# A helical minibinder against a Sulfurospirillum lipocalin

The target was a bacterial lipocalin from Sulfurospirillum, possibly a single domain of the protein.

Target sequence: MHKLWLMALVFLNAFAYELPTVPSVDMERYLGRWYEIARFDHSFERGCDEVEAFYTLRDDGMIGVENSCFKRATQKKNVAYGRAKVVDEVSRAKLKVTFFWPFYGDYWIVDVAEDYSYAMVSEPSKRYFWILSRTPTIDEDVLSRLLSYANYLGFDTEKIIWRTPLQRDEVRRE

Starting minibinder, 74 residues: MEELTEEDKKLMEKMRKFMANFLKNHPDVDSDLMFATSYAIQAGDKEEAVELFLQFLEEYANIITDEELAEFLQ

In silico complex, binder last:
Amino acid sequence: MHKLWLMALVFLNAFAYELPTVPSVDMERYLGRWYEIARFDHSFERGCDEVEAFYTLRDDGMIGVENSCFKRATQKKNVAYGRAKVVDEVSRAKLKVTFFWPFYGDYWIVDVAEDYSYAMVSEPSKRYFWILSRTPTIDEDVLSRLLSYANYLGFDTEKIIWRTPLQRDEVRRE
Amino acid sequence: MEELTEEDKKLMEKMRKFMANFLKNHPDVDSDLMFATSYAIQAGDKEEAVELFLQFLEEYANIITDEELAEFLQ
Repeated sequence: MHKLWLMALVFLNAFAYELPTVPSVDMERYLGRWYEIARFDHSFERGCDEVEAFYTLRDDGMIGVENSCFKRATQKKNVAYGRAKVVDEVSRAKLKVTFFWPFYGDYWIVDVAEDYSYAMVSEPSKRYFWILSRTPTIDEDVLSRLLSYANYLGFDTEKIIWRTPLQRDEVRRE
Repeated sequence: MEELTEEDKKLMEKMRKFMANFLKNHPDVDSDLMFATSYAIQAGDKEEAVELFLQFLEEYANIITDEELAEFLQ
């Protein structure tokens, strides 16, 4: 790499904001059930309603993942089982998830409440997006702050699919 | 459709093996289609798995070798 090319890469990094994660996650407190409040239309959740995730600690030290949803097309509950490993031991906010080895996806905890009542999750390219909550709904002002933060980070919040029409109407984001 | 037949399971295992071999042969490829297909296979969602697998084949058609394709057709 020439000096000029290295300087161009530095400028690109200065303008191409890297997706931050929280500086530290207490993984034990992160376990348990999460309700999906919001997502992008990623292909593996297409046509899914009532999406939930359940995270556990496995005997091998990895995190067990159970994703469930109600598939509109079949009118049946669909369940996927996977496992996750922490790949950044400093923050514990960056994980890799697999549902069928050897295929992994990135799972980055972008935000999490101090009381672990909500979380925002994505991956380094911002192709995926989730807002998760311990309850099927989330306070309107919390959602407003999370969407403002997502917009600041460069997520297209107009792409969001909401858990319920009431949550979409309450937030009223354009 | 609602239940996985033995033919369905065989097809899904062939798709998984193809993608695993493709990933081994092309480690620089960063594709969410392989992850999404593997998710659908694990969940037993055969229609979604086939649809995603076909999208993967189309997206990487210029990279997939004749040898890789021949192994899938066995």

All structures and binding outcomes here were computed, and none was measured experimentally.

The binder's first two helices lay against the target's aromatic loops. Helix 1 covered target Phe100, Pro102 and Phe103, while helix 2 set Phe35 and Tyr39 against target Phe44 and Phe99. Around them, acidic binder residues paired with target Arg46, Lys71 and Arg127. Each candidate carried binder mutations made on the current lead, the best design up to that point, which was initially the starting design.

## The N-terminus and helix 3

Glu2Ala left predicted binding about the same. Binder Glu2 had only grazed target Lys76, and alanine made no lasting contact. The salt bridges from binder Glu48 and Glu51 to target Arg46 also disappeared, at no evident cost.

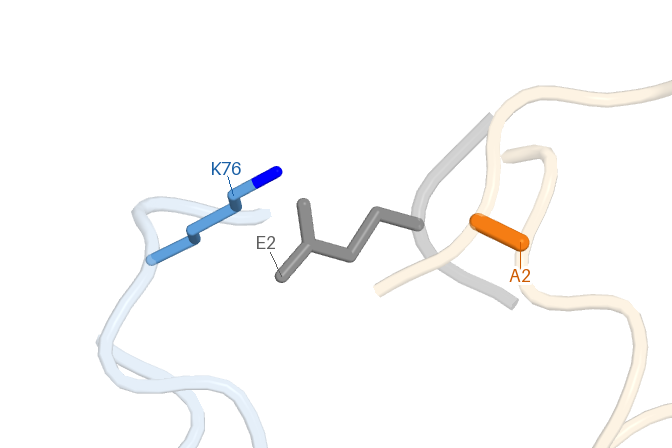
Glu2Ala beside target Lys76, with the old side chain gray, the new one orange and target residues blue. Throughout, dashed lines are the polar contacts of just the one model drawn; only those that persist from model to model count as bonds in the text.

Glu48Lys/Glu51Met scored level with the current lead. Both salt bridges to target Arg46 were lost, and Met51 found no steady partner. Binder Lys48 packed on target Phe44 and hydrogen-bonded to the backbone of Phe44 and Arg46, though it sat near the like-charged Lys71. Gains and losses may have cancelled.

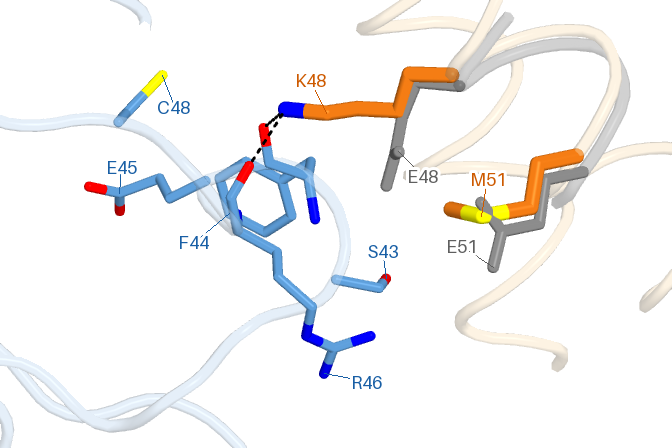
Glu48Lys/Glu51Met near target Phe44 and Arg46.

## Helix 2 and the neighboring first helix

Ala43Phe was expected to reduce affinity sharply. The alanine, on helix 2, had rested against target Ala80 in a strand. The mutant could not be placed with confidence, so its contacts are unknown, but a ring probably needed more room than this spot offered.

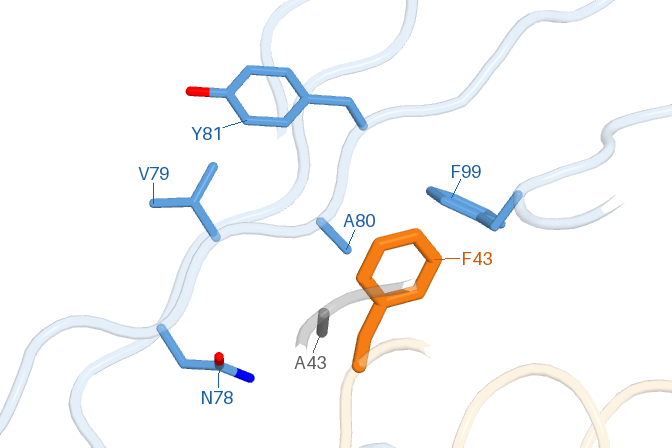
Ala43Phe with target Asn78, Val79 and Ala80.

Tyr39Ile/Ala43Glu came out behind in the prediction. Binder Ile39 still touched target Phe44 and Phe99 but lost tyrosine's packing on Ala80 and hydrogen bond to Asn67. Glu43 only skimmed the surface, and binder Gln42 let go of target Tyr81. Either mutation could have been responsible.

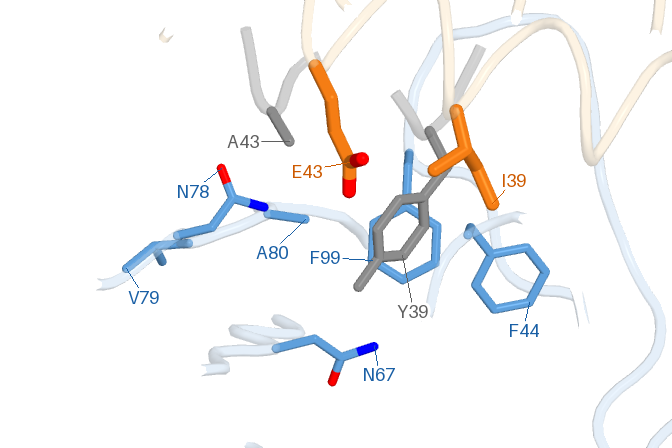
Tyr39Ile/Ala43Glu among target Phe44, Asn67, Ala80 and Phe99.

With Ala20Asn/Asp32Glu, predicted binding was weaker. Binder Asn20 lay on target Pro102, as alanine had. Glu32 kept aspartate's packing on target Tyr128, added a hydrogen bond to it and reached Arg127, while binder Ala36 left target Phe44. These contacts do not readily explain the decline.

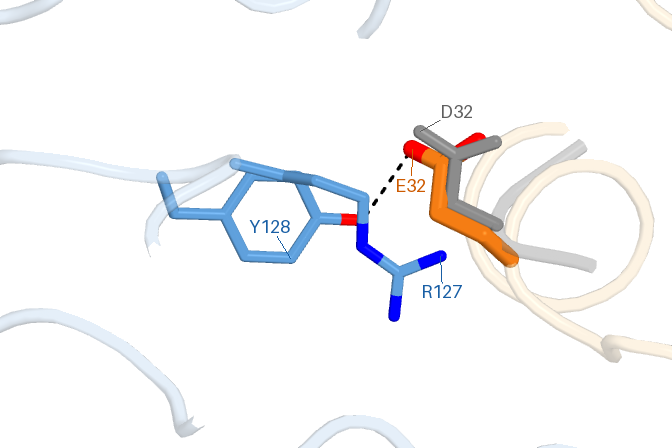
Asp32Glu beside target Arg127 and Tyr128.

Tyr39Trp/Ile41Met was inferior by the score. Binder Met41 took over isoleucine's contact with target Phe100. Trp39 retained tyrosine's packing partners but touched target Asn67 without hydrogen-bonding to it. Binder Phe35 and Ala36 both lost target Phe44, perhaps because the larger ring shifted the helix.

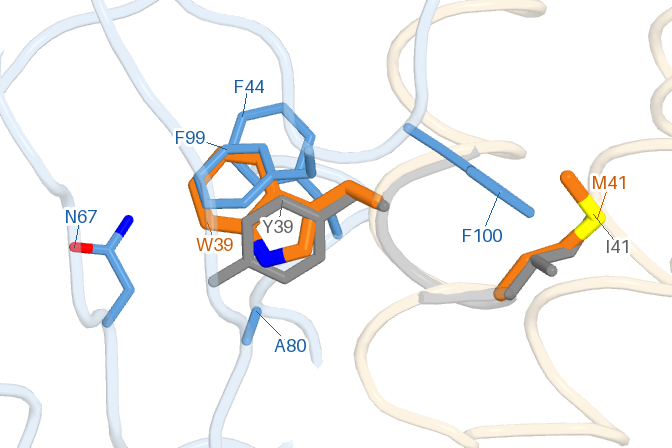
Tyr39Trp/Ile41Met with target Phe44, Asn67, Phe99 and Phe100.

## Around the Phe99 to Phe103 loop

Arg16Glu scored below the current lead. Both side chains packed on target Phe100 from helix 1, but with glutamate, binder Ile41 lost that ring and Gln42 lost target Tyr81. An aromatic face can accommodate arginine's long chain and positive charge, and a carboxylate was probably a poorer match.

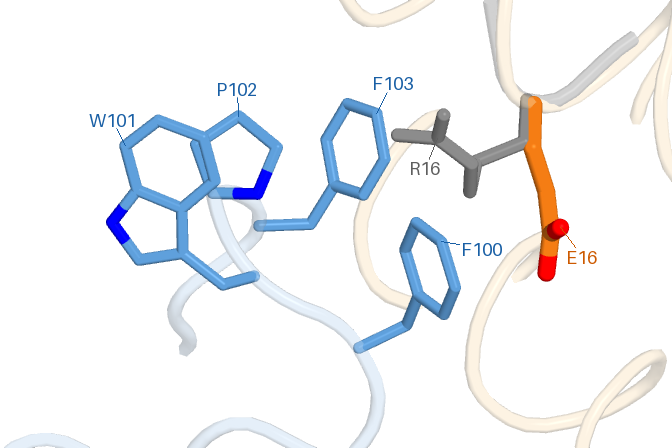
Arg16Glu at target Phe100, Pro102 and Phe103.

Ser38Thr/Tyr39Phe fell far behind in the prediction, and no reliable binding geometry emerged. Binder Ser38 had packed on target Phe103, where threonine would add a branch. Phenylalanine lacked the hydroxyl that Tyr39 had offered target Asn67. Crowding or the missing bond might have mattered, but the pair did not separate them.

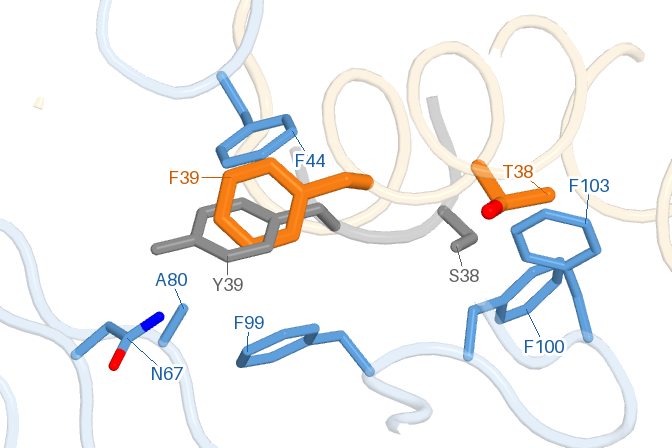
Ser38Thr/Tyr39Phe with target Asn67, Phe99 and Phe103.

Arg16Leu/Gln55Glu was expected to enhance affinity and became the current lead. Binder Leu16 packed on both target Phe100 and Phe103, where arginine had reached only Phe100. On helix 3, Glu55 turned glutamine's glancing contact with target Arg46 into a salt bridge. A hydrophobe among rings and an acid beside a base both made chemical sense, and neither was tested alone.

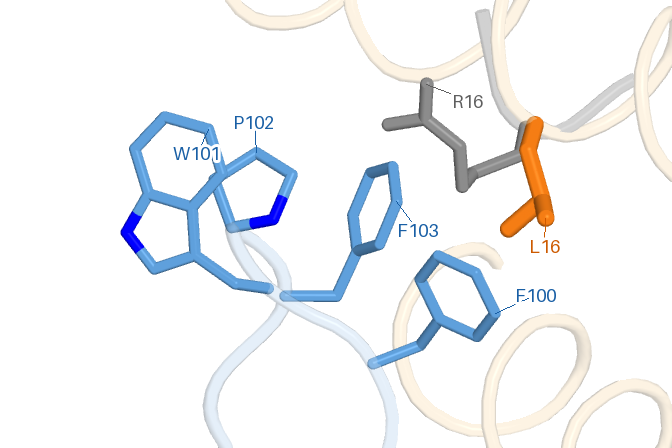
Arg16Leu against target Phe100 and Phe103.

Leu23Tyr/Gln42Glu made little difference to predicted binding. Binder Tyr23 packed on target Phe103, as leucine had. Glu42 stayed against target Tyr81 and Phe99 and gained Ala80, but lost glutamine's Phe100 contact and hydrogen bond to the Tyr81 backbone. The salt bridge from binder Glu55 also vanished, hinting that it was dispensable.

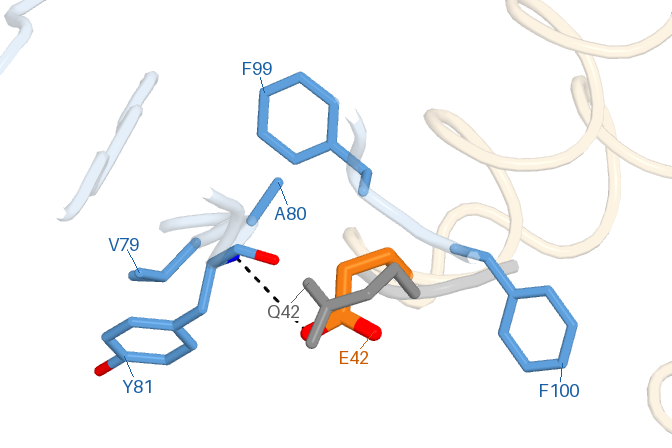
Gln42Glu near target Ala80, Tyr81 and Phe99.

## The start of helix 2

Predicted binding was much weaker with Asp32Gln. In the current lead, binder Asp32 packed on target Arg127 and hydrogen-bonded to Tyr128. Glutamine instead touched Gly105, Glu123 and Tyr128 and bonded to the Asp106 backbone. Farther along the helix, binder Gln42 lost its packing on target Tyr81 and Phe99, and Ala43 left Ala80. The longer, neutral side chain may have unseated the helix.

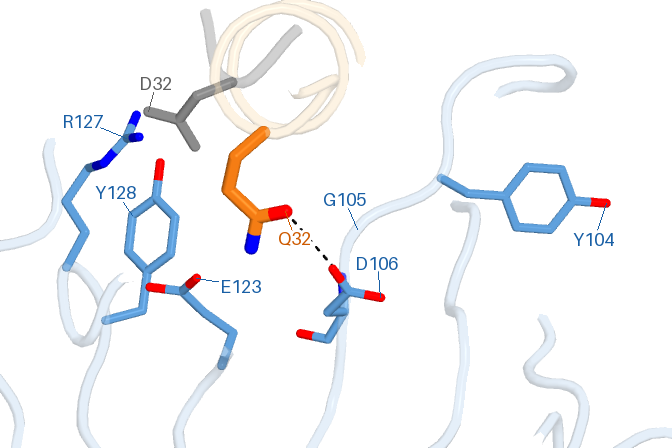
Asp32Gln among target Asp106, Glu123, Arg127 and Tyr128.

Phe35His/Glu48Gln was expected to reduce affinity. Binder His35 hydrogen-bonded to the backbone of target Val97 and Gly105 and touched Phe103, but gave up phenylalanine's packing on Phe44 and Phe99. Gln48, replacing a loosely engaged glutamate, bonded to the target Ser43 backbone. The new polar contacts plausibly failed to repay the lost aromatic packing.

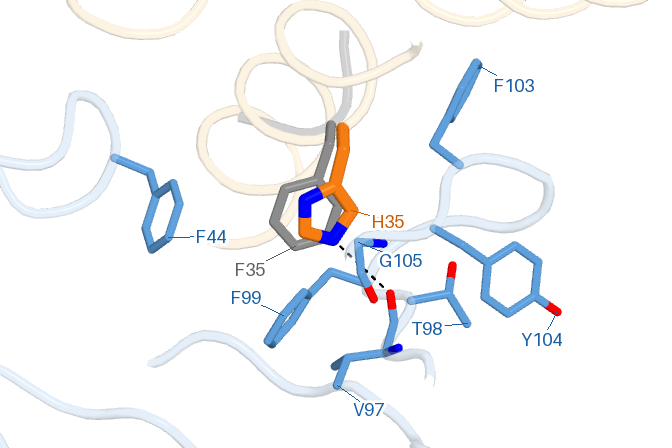
Phe35His with target Phe44, Val97, Phe99 and Gly105.

## The edges of the interface

Glu51Arg was on a par with the current lead by the score. Binder Glu51 had only brushed target Arg46 in this lead. Arginine put a like charge beside it, and binder Glu55 lost its salt bridge, again suggesting that charge pairing here contributed little.

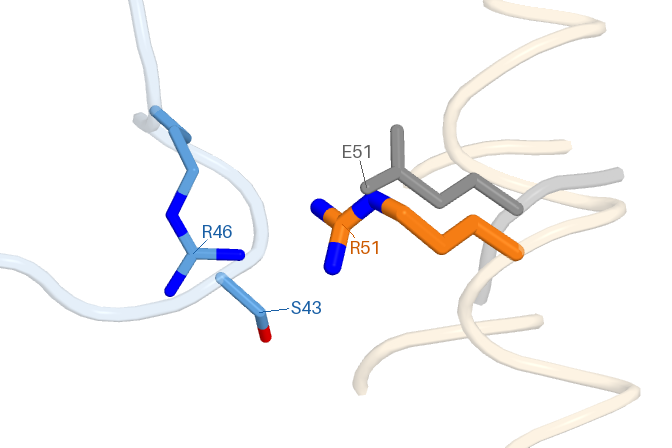
Glu51Arg near target Ser43 and Arg46.

Met1Ser/Leu23Lys brought no clear change in predicted affinity. Binder residue 1 grazed target Lys76 either way. Lys23 kept leucine's contact with target Phe103 and picked up Pro102, which binder Ala20 lost. Lysine's hydrocarbon stem could presumably stand in for leucine.

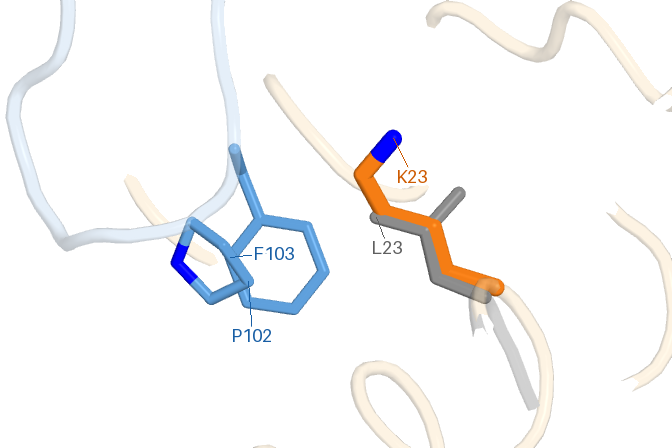
Leu23Lys over target Pro102 and Phe103.

## The end of helix 2 and the surrounding rim

Gln42Asn came out ahead in the prediction and was carried forward as the current lead. Binder Asn42 gave up glutamine's packing on target Tyr81 but kept the hydrogen bond to its backbone, added one to the Phe99 backbone, and still packed on Phe99 and Phe100. Being one methylene shorter apparently positioned the amide to bridge both stretches of backbone.

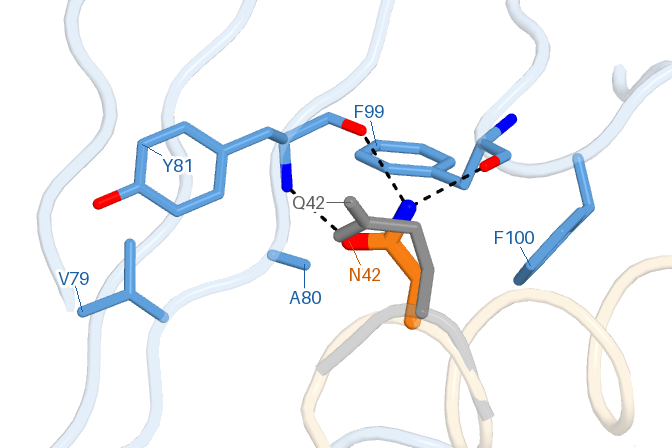
Gln42Asn between target Tyr81, Phe99 and Phe100.

Leu52Ile scored about even with the current lead. Both isomers packed on target Ser43 from helix 3, so branching seemed unimportant there. Elsewhere, binder Glu48 gained a salt bridge to target Lys71, and Met1 lost a backbone hydrogen bond to Lys76.

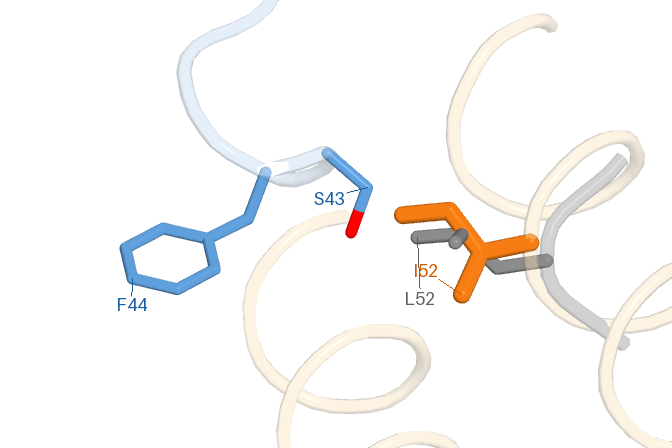
Leu52Ile beside target Ser43 and Phe44.

Met19Phe/Ala43Tyr scored far below the current lead. Binder Phe19 packed on target Phe103, as methionine had, though Ala20 lost target Pro102. Tyr43 pressed on target Asn78, Val79 and Ala80, which alanine had only lightly touched. Given the earlier Ala43Phe result, bulk at position 43 was the likelier cause.

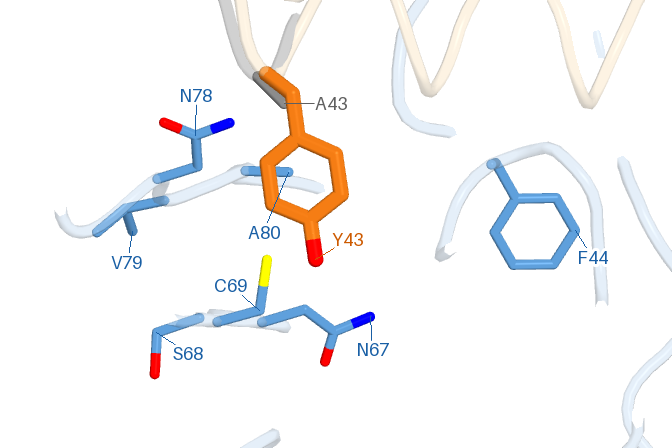
Ala43Tyr against target Asn78, Val79 and Ala80.

Ser31Asn left the expected affinity essentially unchanged. In the loop before helix 2, binder Asn31 hydrogen-bonded to the backbone of target Tyr104, which serine had merely approached. Binder Met1 meanwhile lost its bond to target Lys76, and the current lead was kept.

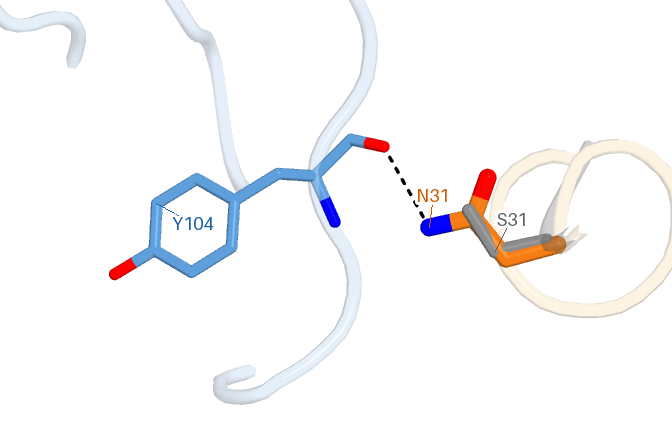
Ser31Asn beside target Tyr104.

## The interface as a whole

The best design carried Arg16Leu/Gln42Asn/Gln55Glu. Its predicted binding was far stronger than that of the starting design, and its interface was modelled with confidence.

Final sequence: MEELTEEDKKLMEKMLKFMANFLKNHPDVDSDLMFATSYAINAGDKEEAVELFLEFLEEYANIITDEELAEFLQ

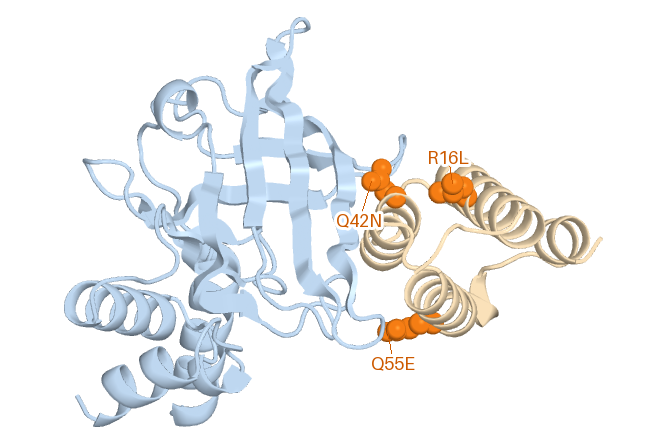
The final complex, with the target pale blue, the binder pale orange and side chains that differ from the start as orange spheres.

The predictions favored hydrophobic cover for target Phe99, Phe100 and Phe103, supplied by binder Leu16, Met19, Met34, Phe35 and Ile41. Among these, a carboxylate at 16 fared poorly, as did a candidate with histidine at 35.

They also favored precisely sized polar side chains. Binder Asn42 bridged the backbone of target Tyr81 and Phe99, and Asp32 engaged target Arg127 and Tyr128, where glutamine was very costly. Tyr39 combined aromatic packing with a hydrogen bond to target Asn67. Every candidate replacing it scored lower, although each carried a second mutation. Binder position 43, facing target Ala80, appeared to need a small residue, making aromatic rings there the clearest thing to avoid.

The rim was more permissive. Changes at binder positions 2, 23, 31, 51 and 52 had little predicted effect, and salt bridges to target Arg46 came and went, with that of Glu55 absent from the final model. Overall, the predictions favored a snug fit on the aromatic loops and nearby backbone over extra contacts at the edges.